The target was 2-oxo-4-hydroxy-4-carboxy-5-ureidoimidazoline decarboxylase from Providencia.

Target sequence: MLLIKKFILPLTLLLTSNYAFSNQTYTIDELNSMSADNYEKSLSAIFEDTTWPIVEAAKQRPFTGFVDMYIDIVNVVENAGTDKQLELIKSHPELACKTLRNNDIALLSQGEQSSAGLNECTETEAKELAQLNETYRQKFGFPFLLAVKNATKEQIFASARARMQNKKETELNIAMQQEYKIVLFRLLDQVK

Starting minibinder sequence: MIIKLYKLDNGELDYKDSDGKEEIKDGEIILYLDEDGNLYLKNKDGLYKFKDMPPKILLVQLIDILFGKKGRKLIYKILREIERR

Structure prediction before any mutation:
Amino acid sequence: MLLIKKFILPLTLLLTSNYAFSNQTYTIDELNSMSADNYEKSLSAIFEDTTWPIVEAAKQRPFTGFVDMYIDIVNVVENAGTDKQLELIKSHPELACKTLRNNDIALLSQGEQSSAGLNECTETEAKELAQLNETYRQKFGFPFLLAVKNATKEQIFASARARMQNKKETELNIAMQQEYKIVLFRLLDQVK
Amino acid sequence: MIIKLYKLDNGELDYKDSDGKEEIKDGEIILYLDEDGNLYLKNKDGLYKFKDMPPKILLVQLIDILFGKKGRKLIYKILREIERR
């Protein structure tokens, strides 16, 4: 993994090899000049199971900069309505300690959870997070969503416990804010 | 520009223009953008200046403070006004 980053190896939609990873980055000028198909492919990992926000925002090209592109993507999701927004947050894998994590989740989600220390849980922590996830999903109808890049494990647990107390409407708004924050961090990694 | 931020009873963020003379209560924030494009945050604990930083990095810092639809709208307003100044 570490050696692969220095050589900018191609990232083949994660289907062929553990060693075929490359964090391809793009400039705004490159994204503006791409075909619609190449633009969609280049940013295909930003949302978990879908590209419709990326495809729709591309209609506003040329973007004047990173913030303009980000704003347009967020506005597409905001204007799509609650049903589409729920589809996006329901597609996210729940946070899990490594011993309980599904290895089939997207590579960006795996990297984000690993960086937050979720590969190094005690047995008690793993059981507590699993219980929090189940309780949260039963109460709110979608997975507990938190942008965990730059978060500590302690902050993750504190957030889950505190947000469990929210009303359903309040929690949906917070979850969408977390979705937009996850998108922001992923775009920051892929667009210079 | 000087903006006071506060939470509504339903937990949503709201904001209004300010002259900067108001008492700052717990959970309230004043955002101040000066004529040179420097952004400041004041809360009950102190005054903090945002360093000169690229708009995308400033966005990362603001997205946790300015949440919800109104918060995001204000972020966009602030970043465009910084670019103008």

All structures and effects of sequence changes described here were computed by prediction, and none was measured.

The first step changed the binder's leucine 59 to tyrosine, aspartate 64 to threonine, tyrosine 76 to leucine and leucine 79 to alanine. With these edits, predicted affinity fell sharply. The variant could not be placed reliably on the target. In the starting design, which remained the current lead, Leu59 lay against target Tyr70 and Leu184, and Asp64 formed a salt bridge with target Lys181. Tyr76 and Leu79 touched target Ile71 and Val67, respectively. Both binder helices were thus disturbed at once.

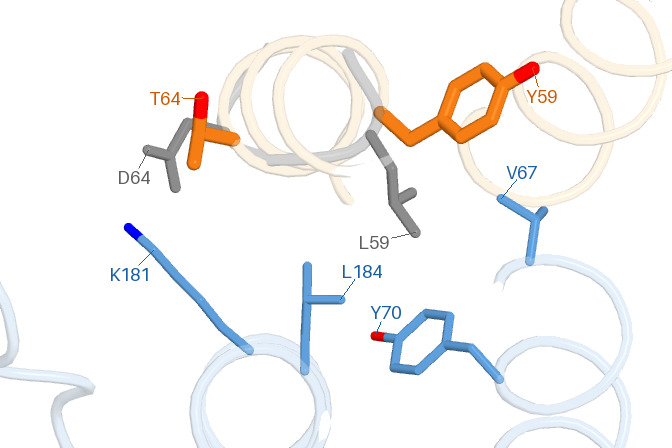
Aspartate 64 to threonine and leucine 59 to tyrosine, overlaid on the earlier pose near target Tyr70, Lys181 and Leu184, with old side chains gray, new ones orange and target residues blue. The close-ups each come from a single predicted structure, whose polar contacts are dashed; the discussion ignores those that don't recur across predictions.

Changing asparagine 10 to threonine, proline 55 to valine, valine 60 to methionine and phenylalanine 67 to leucine was strongly unfavorable for predicted binding. No dependable pose emerged. The binder's Asn10 and Pro55 had only grazed the target, whereas Val60 had rested on target Leu184 and Phe185, and Phe67 on target Gln177. The longer methionine may have crowded its site, but it was not tested alone.

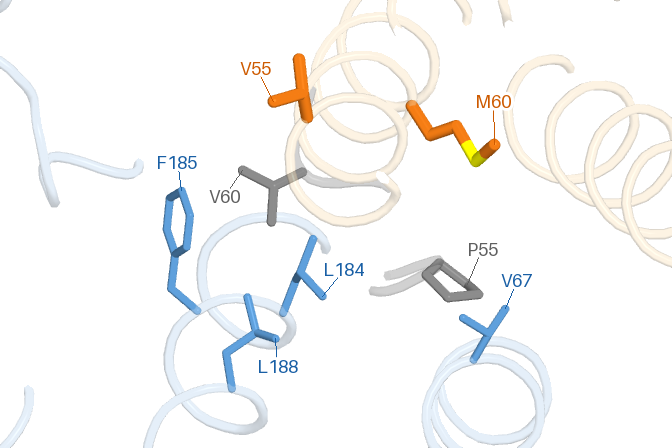
Valine 60 to methionine and proline 55 to valine, overlaid on the earlier pose near target Val67, Leu184, Phe185 and Leu188.

The isoleucine 63 to valine mutant was expected to bind about as well as the current lead, and was not kept. In the binder's first helix, Ile63 had packed against target Lys181 and made a backbone hydrogen bond to target Gln177. Valine, one carbon smaller, kept Lys181 and reached target Leu184 in a shifted pose. Both hydrogen bonds to Gln177, from this position and from binder Arg72, disappeared, suggesting that neither was essential.

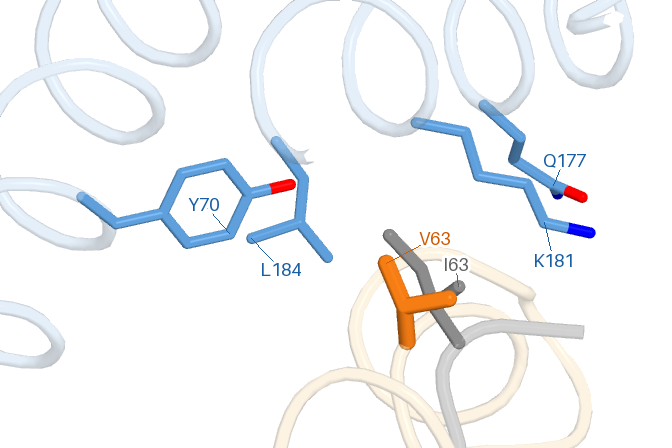
Isoleucine 63 to valine, with target Tyr70, Gln177, Lys181 and Leu184.

When phenylalanine 67 was changed to histidine, predicted affinity held. The pose moved, but both rings lay against target Gln177 from the loop between the binder's helices. This polar neighbor apparently had no preference for the more hydrophobic ring, and the current lead was unchanged.

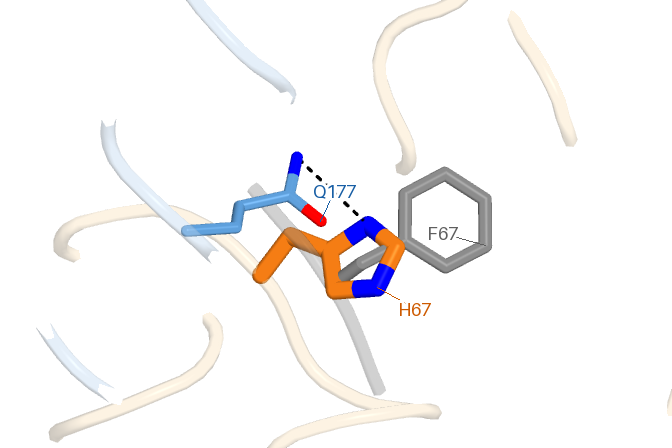
Phenylalanine 67 to histidine, beside target Gln177.

Changing leucine 66 to phenylalanine and tyrosine 76 to phenylalanine was favorable for predicted binding, and the variant became the current lead. In the binder's loop, Leu66 had brushed target Gln177, and Phe66 made a backbone hydrogen bond to it. On the second helix, Tyr76 had contacted only target Ile71, while Phe76 also reached Tyr70 and Val74. Removing the hydroxyl plausibly let the ring settle into this hydrophobic patch, although the two edits were not separated. Binder Leu79 loosened its contact with target Val67, while binder Glu83 gained hydrogen bonds to the backbone of target Phe66 and Val67.

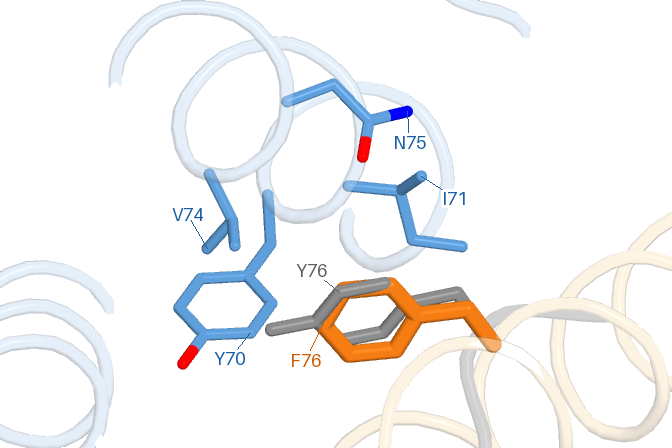
Tyrosine 76 to phenylalanine, with the old binder overlaid on the new pose beside target Tyr70, Ile71, Val74 and Asn75.

The next step combined isoleucine 29 to threonine, proline 55 to phenylalanine, leucine 59 to arginine and glutamate 83 to alanine. This mutant was expected to bind far less avidly than the current lead, and it had no reliable pose. The binder's Ile29 and Pro55 had made little or no contact, but arginine brought a charge to the hydrophobic site of Leu59. Alanine also removed the carboxylate of Glu83, which had hydrogen bonded to the target backbone at Phe66, Val67 and Asp68. These residues begin a helix, where exposed amide groups suit an acidic partner.

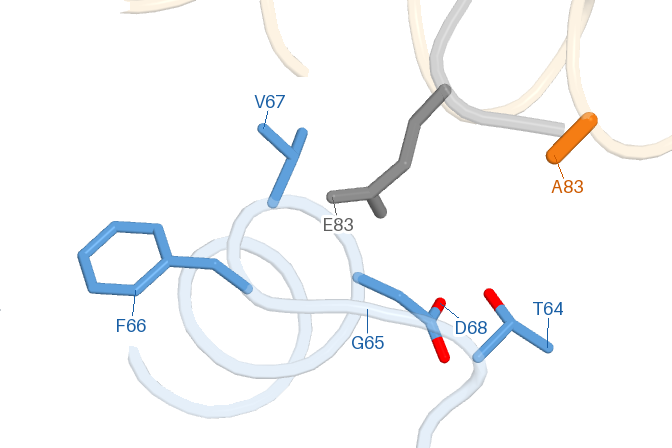
Glutamate 83 to alanine, overlaid on the earlier pose beside target Thr64 through Asp68.

When asparagine 43 to phenylalanine, leucine 59 to isoleucine, aspartate 64 to tyrosine and glutamate 83 to tyrosine were introduced, predicted affinity dropped steeply. The variant found no convincing placement. Binder Asn43 had touched target Ile4, and isoleucine altered the shape offered to target Tyr70 and Leu184. The tyrosines removed the acidic partners of target Lys181 and of the helix beginning at target Phe66, a plausible but unisolated cause.

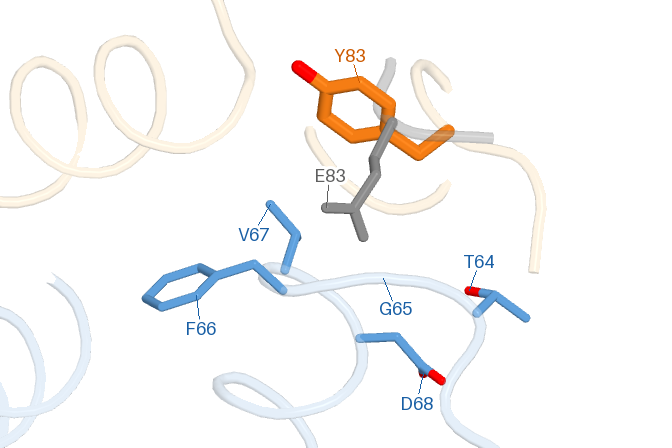
Glutamate 83 to tyrosine, with target Thr64 through Asp68.

Changing leucine 79 to asparagine was, by itself, strongly unfavorable for predicted binding. No trustworthy pose remained, although Leu79 had only skimmed target Val67. So slight a contact did not explain the loss. Asparagine is poorly suited to helices and may have unsettled the one carrying binder Phe76 and Glu83.

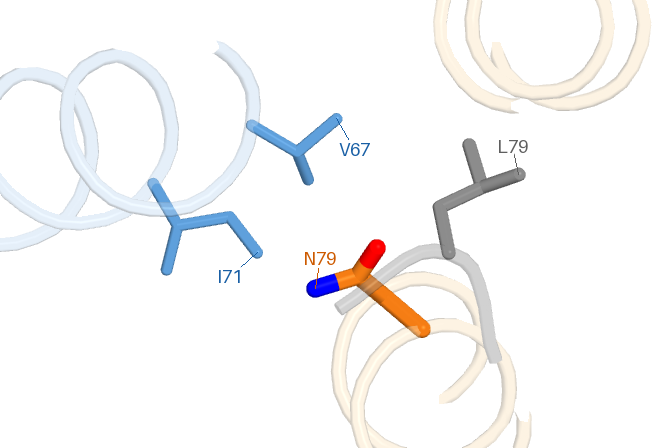
Leucine 79 to asparagine, near target Val67 and Ile71.

A mutant with glutamate 28 to asparagine, valine 60 to tryptophan, arginine 72 to isoleucine and glutamate 83 to histidine was expected to bind much more weakly than the current lead. Its position on the target was unresolved. Binder Glu28 had made no stable contact, but Arg72 had paired with target Glu78, hydrogen bonded to Gln177 and lain against Tyr180. Isoleucine could supply neither polar interaction. Tryptophan also added bulk beside target Phe185, and histidine removed the carboxylate at binder position 83, so several explanations were possible.

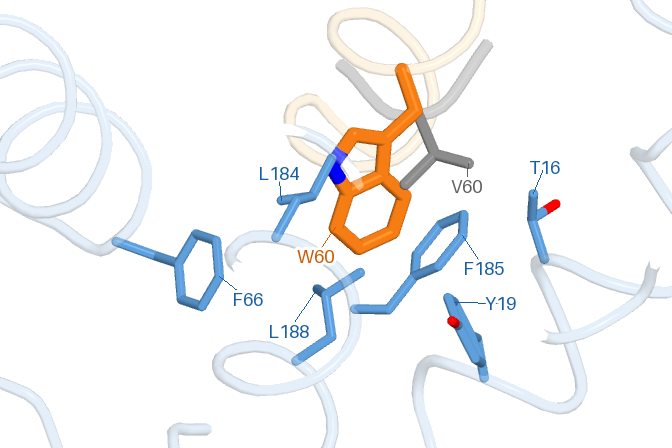
Valine 60 to tryptophan, overlaid on the earlier pose near target Phe66, Leu184, Phe185 and Leu188.

When phenylalanine 67 was changed to proline, predicted affinity rose, and this variant became the current lead. Binder Phe67 had by then lost steady contact with the target, and proline only brushed target Gln177 in a shifted pose. Direct contact therefore explained little. Proline restricts the backbone and may have held the loop in a shape that better presented the two helices.

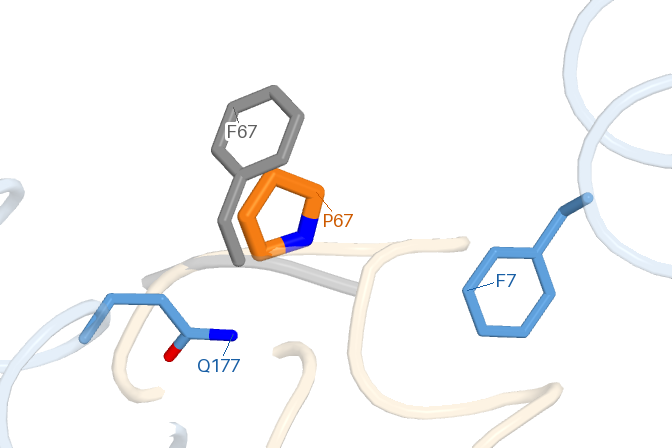
Phenylalanine 67 to proline, with target Phe7 and Gln177.

Changing leucine 79 to isoleucine was neutral for predicted binding and was not carried forward. Isoleucine sat more firmly against target Val67, and the shifted pose gave binder Gly68 a backbone hydrogen bond to target Gln177. However, binder Glu83 lost its contact with target Gly65 and its hydrogen bonds to Phe66 and Val67. The gains and losses appeared to cancel.

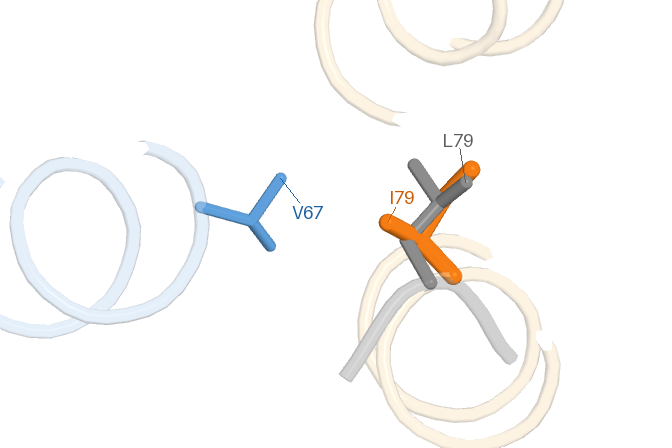
Leucine 79 to isoleucine, beside target Val67.

The arginine 80 to lysine mutant was expected to bind much as the current lead did. On the binder's second helix, Arg80 had formed salt bridges with target Asp68 and Asp72 while lying against Ile71. Lysine kept all but the Asp72 bridge, suggesting that a long, positively charged side chain with one acidic partner sufficed. Arginine was retained.

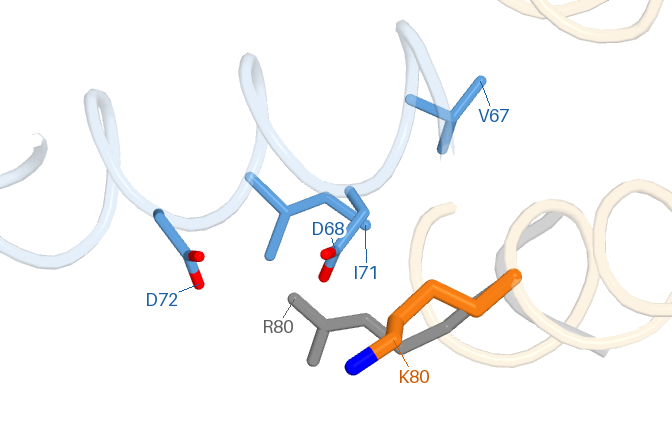
Arginine 80 to lysine, with target Val67, Asp68, Ile71 and Asp72.

With isoleucine 57 changed to serine and glutamate 83 to aspartate, predicted affinity fell. Binder position 57 made no lasting target contact in either form. Asp83 kept the charge of glutamate but lost its hold on target Gly65 through Asp68, while binder Leu79 moved against target Val67. The shorter side chain probably could not reach the backbone amides, although the serine might also have affected the binder's fold.

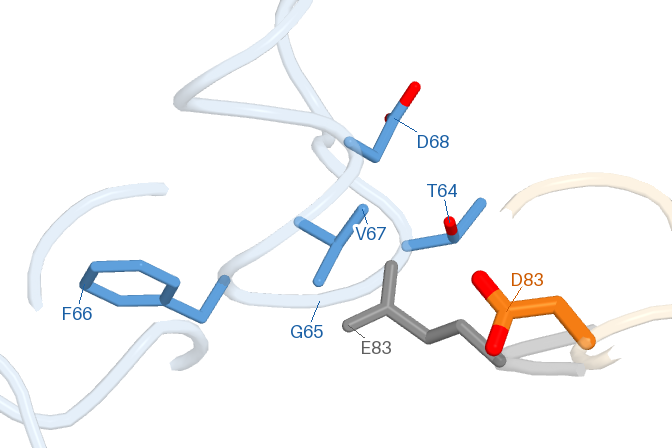
Glutamate 83 to aspartate, with target Thr64 through Asp68.

Changing lysine 49 to glutamate, lysine 56 to glutamate, phenylalanine 66 to leucine and phenylalanine 76 to tyrosine was unfavorable for predicted binding. Binder positions 49 and 66 made little or no contact, and Glu56 still packed against target Phe66 and Leu188, as lysine had. Restoring Tyr76 shrank its contacts from target Tyr70, Ile71 and Val74 to Ile71 alone. In the shifted pose, binder Arg80 also lost target Ile71 and Asp72. This fitted a preference for phenylalanine at position 76, though the charge reversals could have contributed.

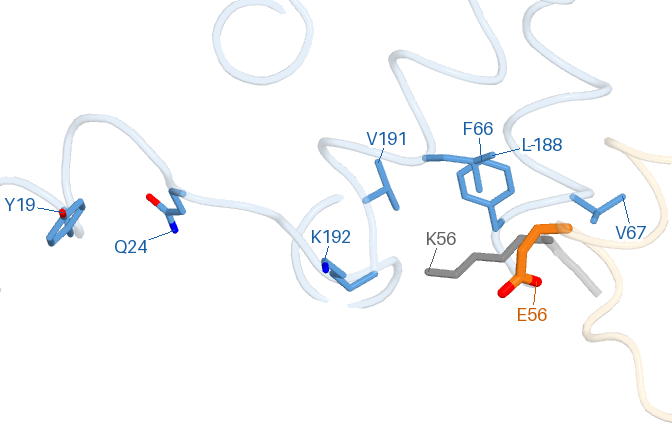
Lysine 56 to glutamate, near target Phe66, Leu188, Val191 and Lys192.

A mutant with isoleucine 29 to serine, glycine 46 to glutamate, valine 60 to alanine and leucine 79 to serine was expected to bind more avidly, and it became the current lead. Val60 had packed against target Leu15, Leu184 and Phe185, whereas Ala60 only grazed Leu184 and Leu188. The pose shifted, and the binder's sheet engaged the target's hydrophobic N-terminal helix. Ser29, replacing a residue that had brushed target Ile4, met target Phe7. Glu46 reached target Leu3, which glycine had not, as did binder Asn43, and binder Leu41 touched both Leu3 and Phe7.

Smaller side chains may have allowed this fit, but no edit could be credited alone. Ser79 skimmed target Val67 just as leucine had, so polarity alone was unlikely to explain the earlier result with asparagine.

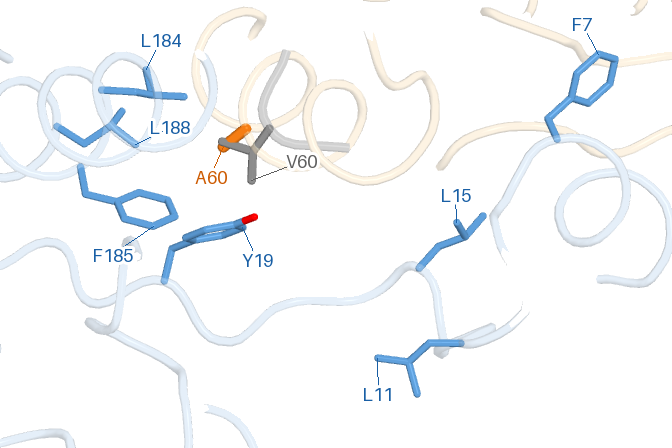
Valine 60 to alanine, near target Leu15, Leu184, Phe185 and Leu188.

When leucine 13 to valine, glutamate 46 to aspartate, proline 55 to asparagine and glutamine 61 to alanine were introduced, predicted affinity declined. Binder positions 13, 55 and 61 had little or no contact before or after. The shorter Asp46 no longer reached target Leu3. Binder Leu41 lost Leu3 as well, and binder Ile65 lost target Ile8. New contacts elsewhere, including a hydrogen bond from binder Glu83 to target Thr64, apparently did not compensate.

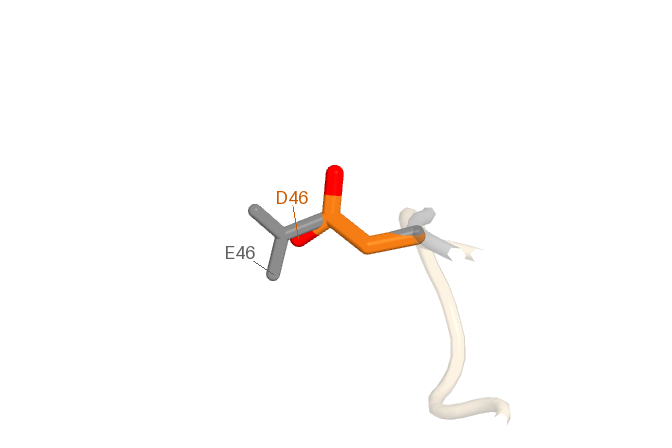
Glutamate 46 to aspartate, with the old binder overlaid on the new pose and no target residue close enough to draw.

Changing lysine 51 to isoleucine was unfavorable for predicted binding. Neither side chain at this binder loop position made steady target contact. Yet the pose shifted, pulling binder Leu41 away from target Leu3 and Phe7, and binder Asn43 away from Leu3. The effect was presumably indirect, and the contacts did not reveal why the pose moved.

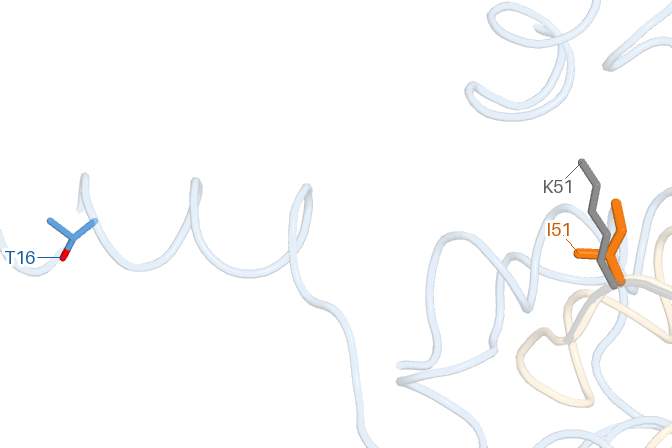
Lysine 51 to isoleucine, with target Thr16.

The mutant with leucine 58 to lysine and isoleucine 75 to leucine was expected to bind far less avidly than the current lead. Neither position, one in each binder helix, touched the target consistently before or after. In the altered pose, binder Leu41 and Asn43 lost target Leu3, and binder Tyr48 lost Ile4, despite new contacts along the second helix. The edits, perhaps especially the added charge, may have disturbed the binder's internal packing.

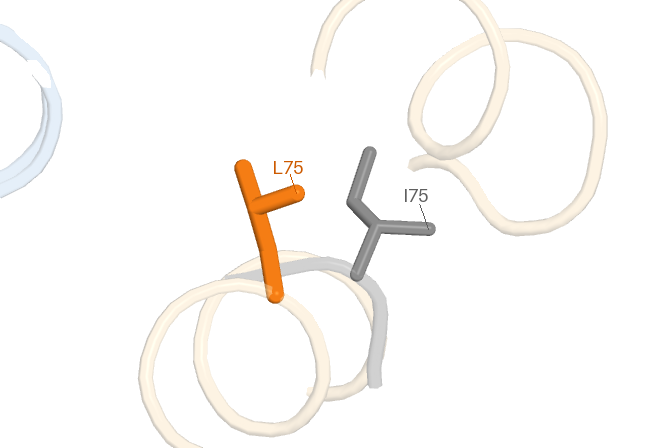
Isoleucine 75 to leucine, with no target residue close enough to draw.

The best design overall carried Ser29, Glu46, Ala60, Phe66, Pro67, Phe76 and Ser79. It had a confidently modelled interface and was predicted to bind far better than the starting design.

Final sequence: MIIKLYKLDNGELDYKDSDGKEEIKDGESILYLDEDGNLYLKNKDELYKFKDMPPKILLAQLIDIFPGKKGRKLIFKISREIERR

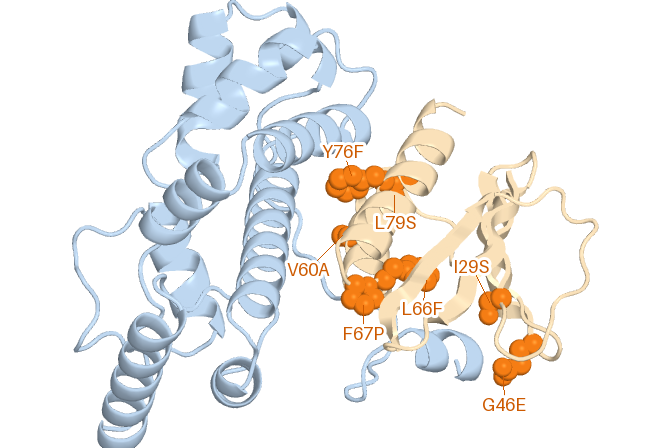
The final complex, with the target pale blue, the binder pale orange and side chains that differ from the start shown as orange spheres.

The predictions favored a binder that covered hydrophobic patches and matched the charges around them. On the second helix, this meant phenylalanine at 76 against target Tyr70, Ile71 and Val74, arginine at 72 for target Glu78, either arginine or lysine at 80 for target Asp68, and glutamate at 83 to reach the target backbone. On the first helix, Lys56, Leu59 and isoleucine or valine at 63 covered the surface around target Leu184 and Leu188, while Asp64 paired with target Lys181. Proline was favored at binder position 67. The best design also laid Ser29, Leu41, Asn43, Glu46 and Tyr48 against target Leu3, Ile4 and Phe7, and losing contacts there repeatedly accompanied weaker predicted binding.

The clearest edits to avoid were asparagine at binder position 79 and isoleucine at 51. Grouped edits also cautioned, less directly, against bulk at 60, replacing Leu59, Asp64 or Glu83, and disturbing Leu58 and Ile75, which appeared to matter without touching the target.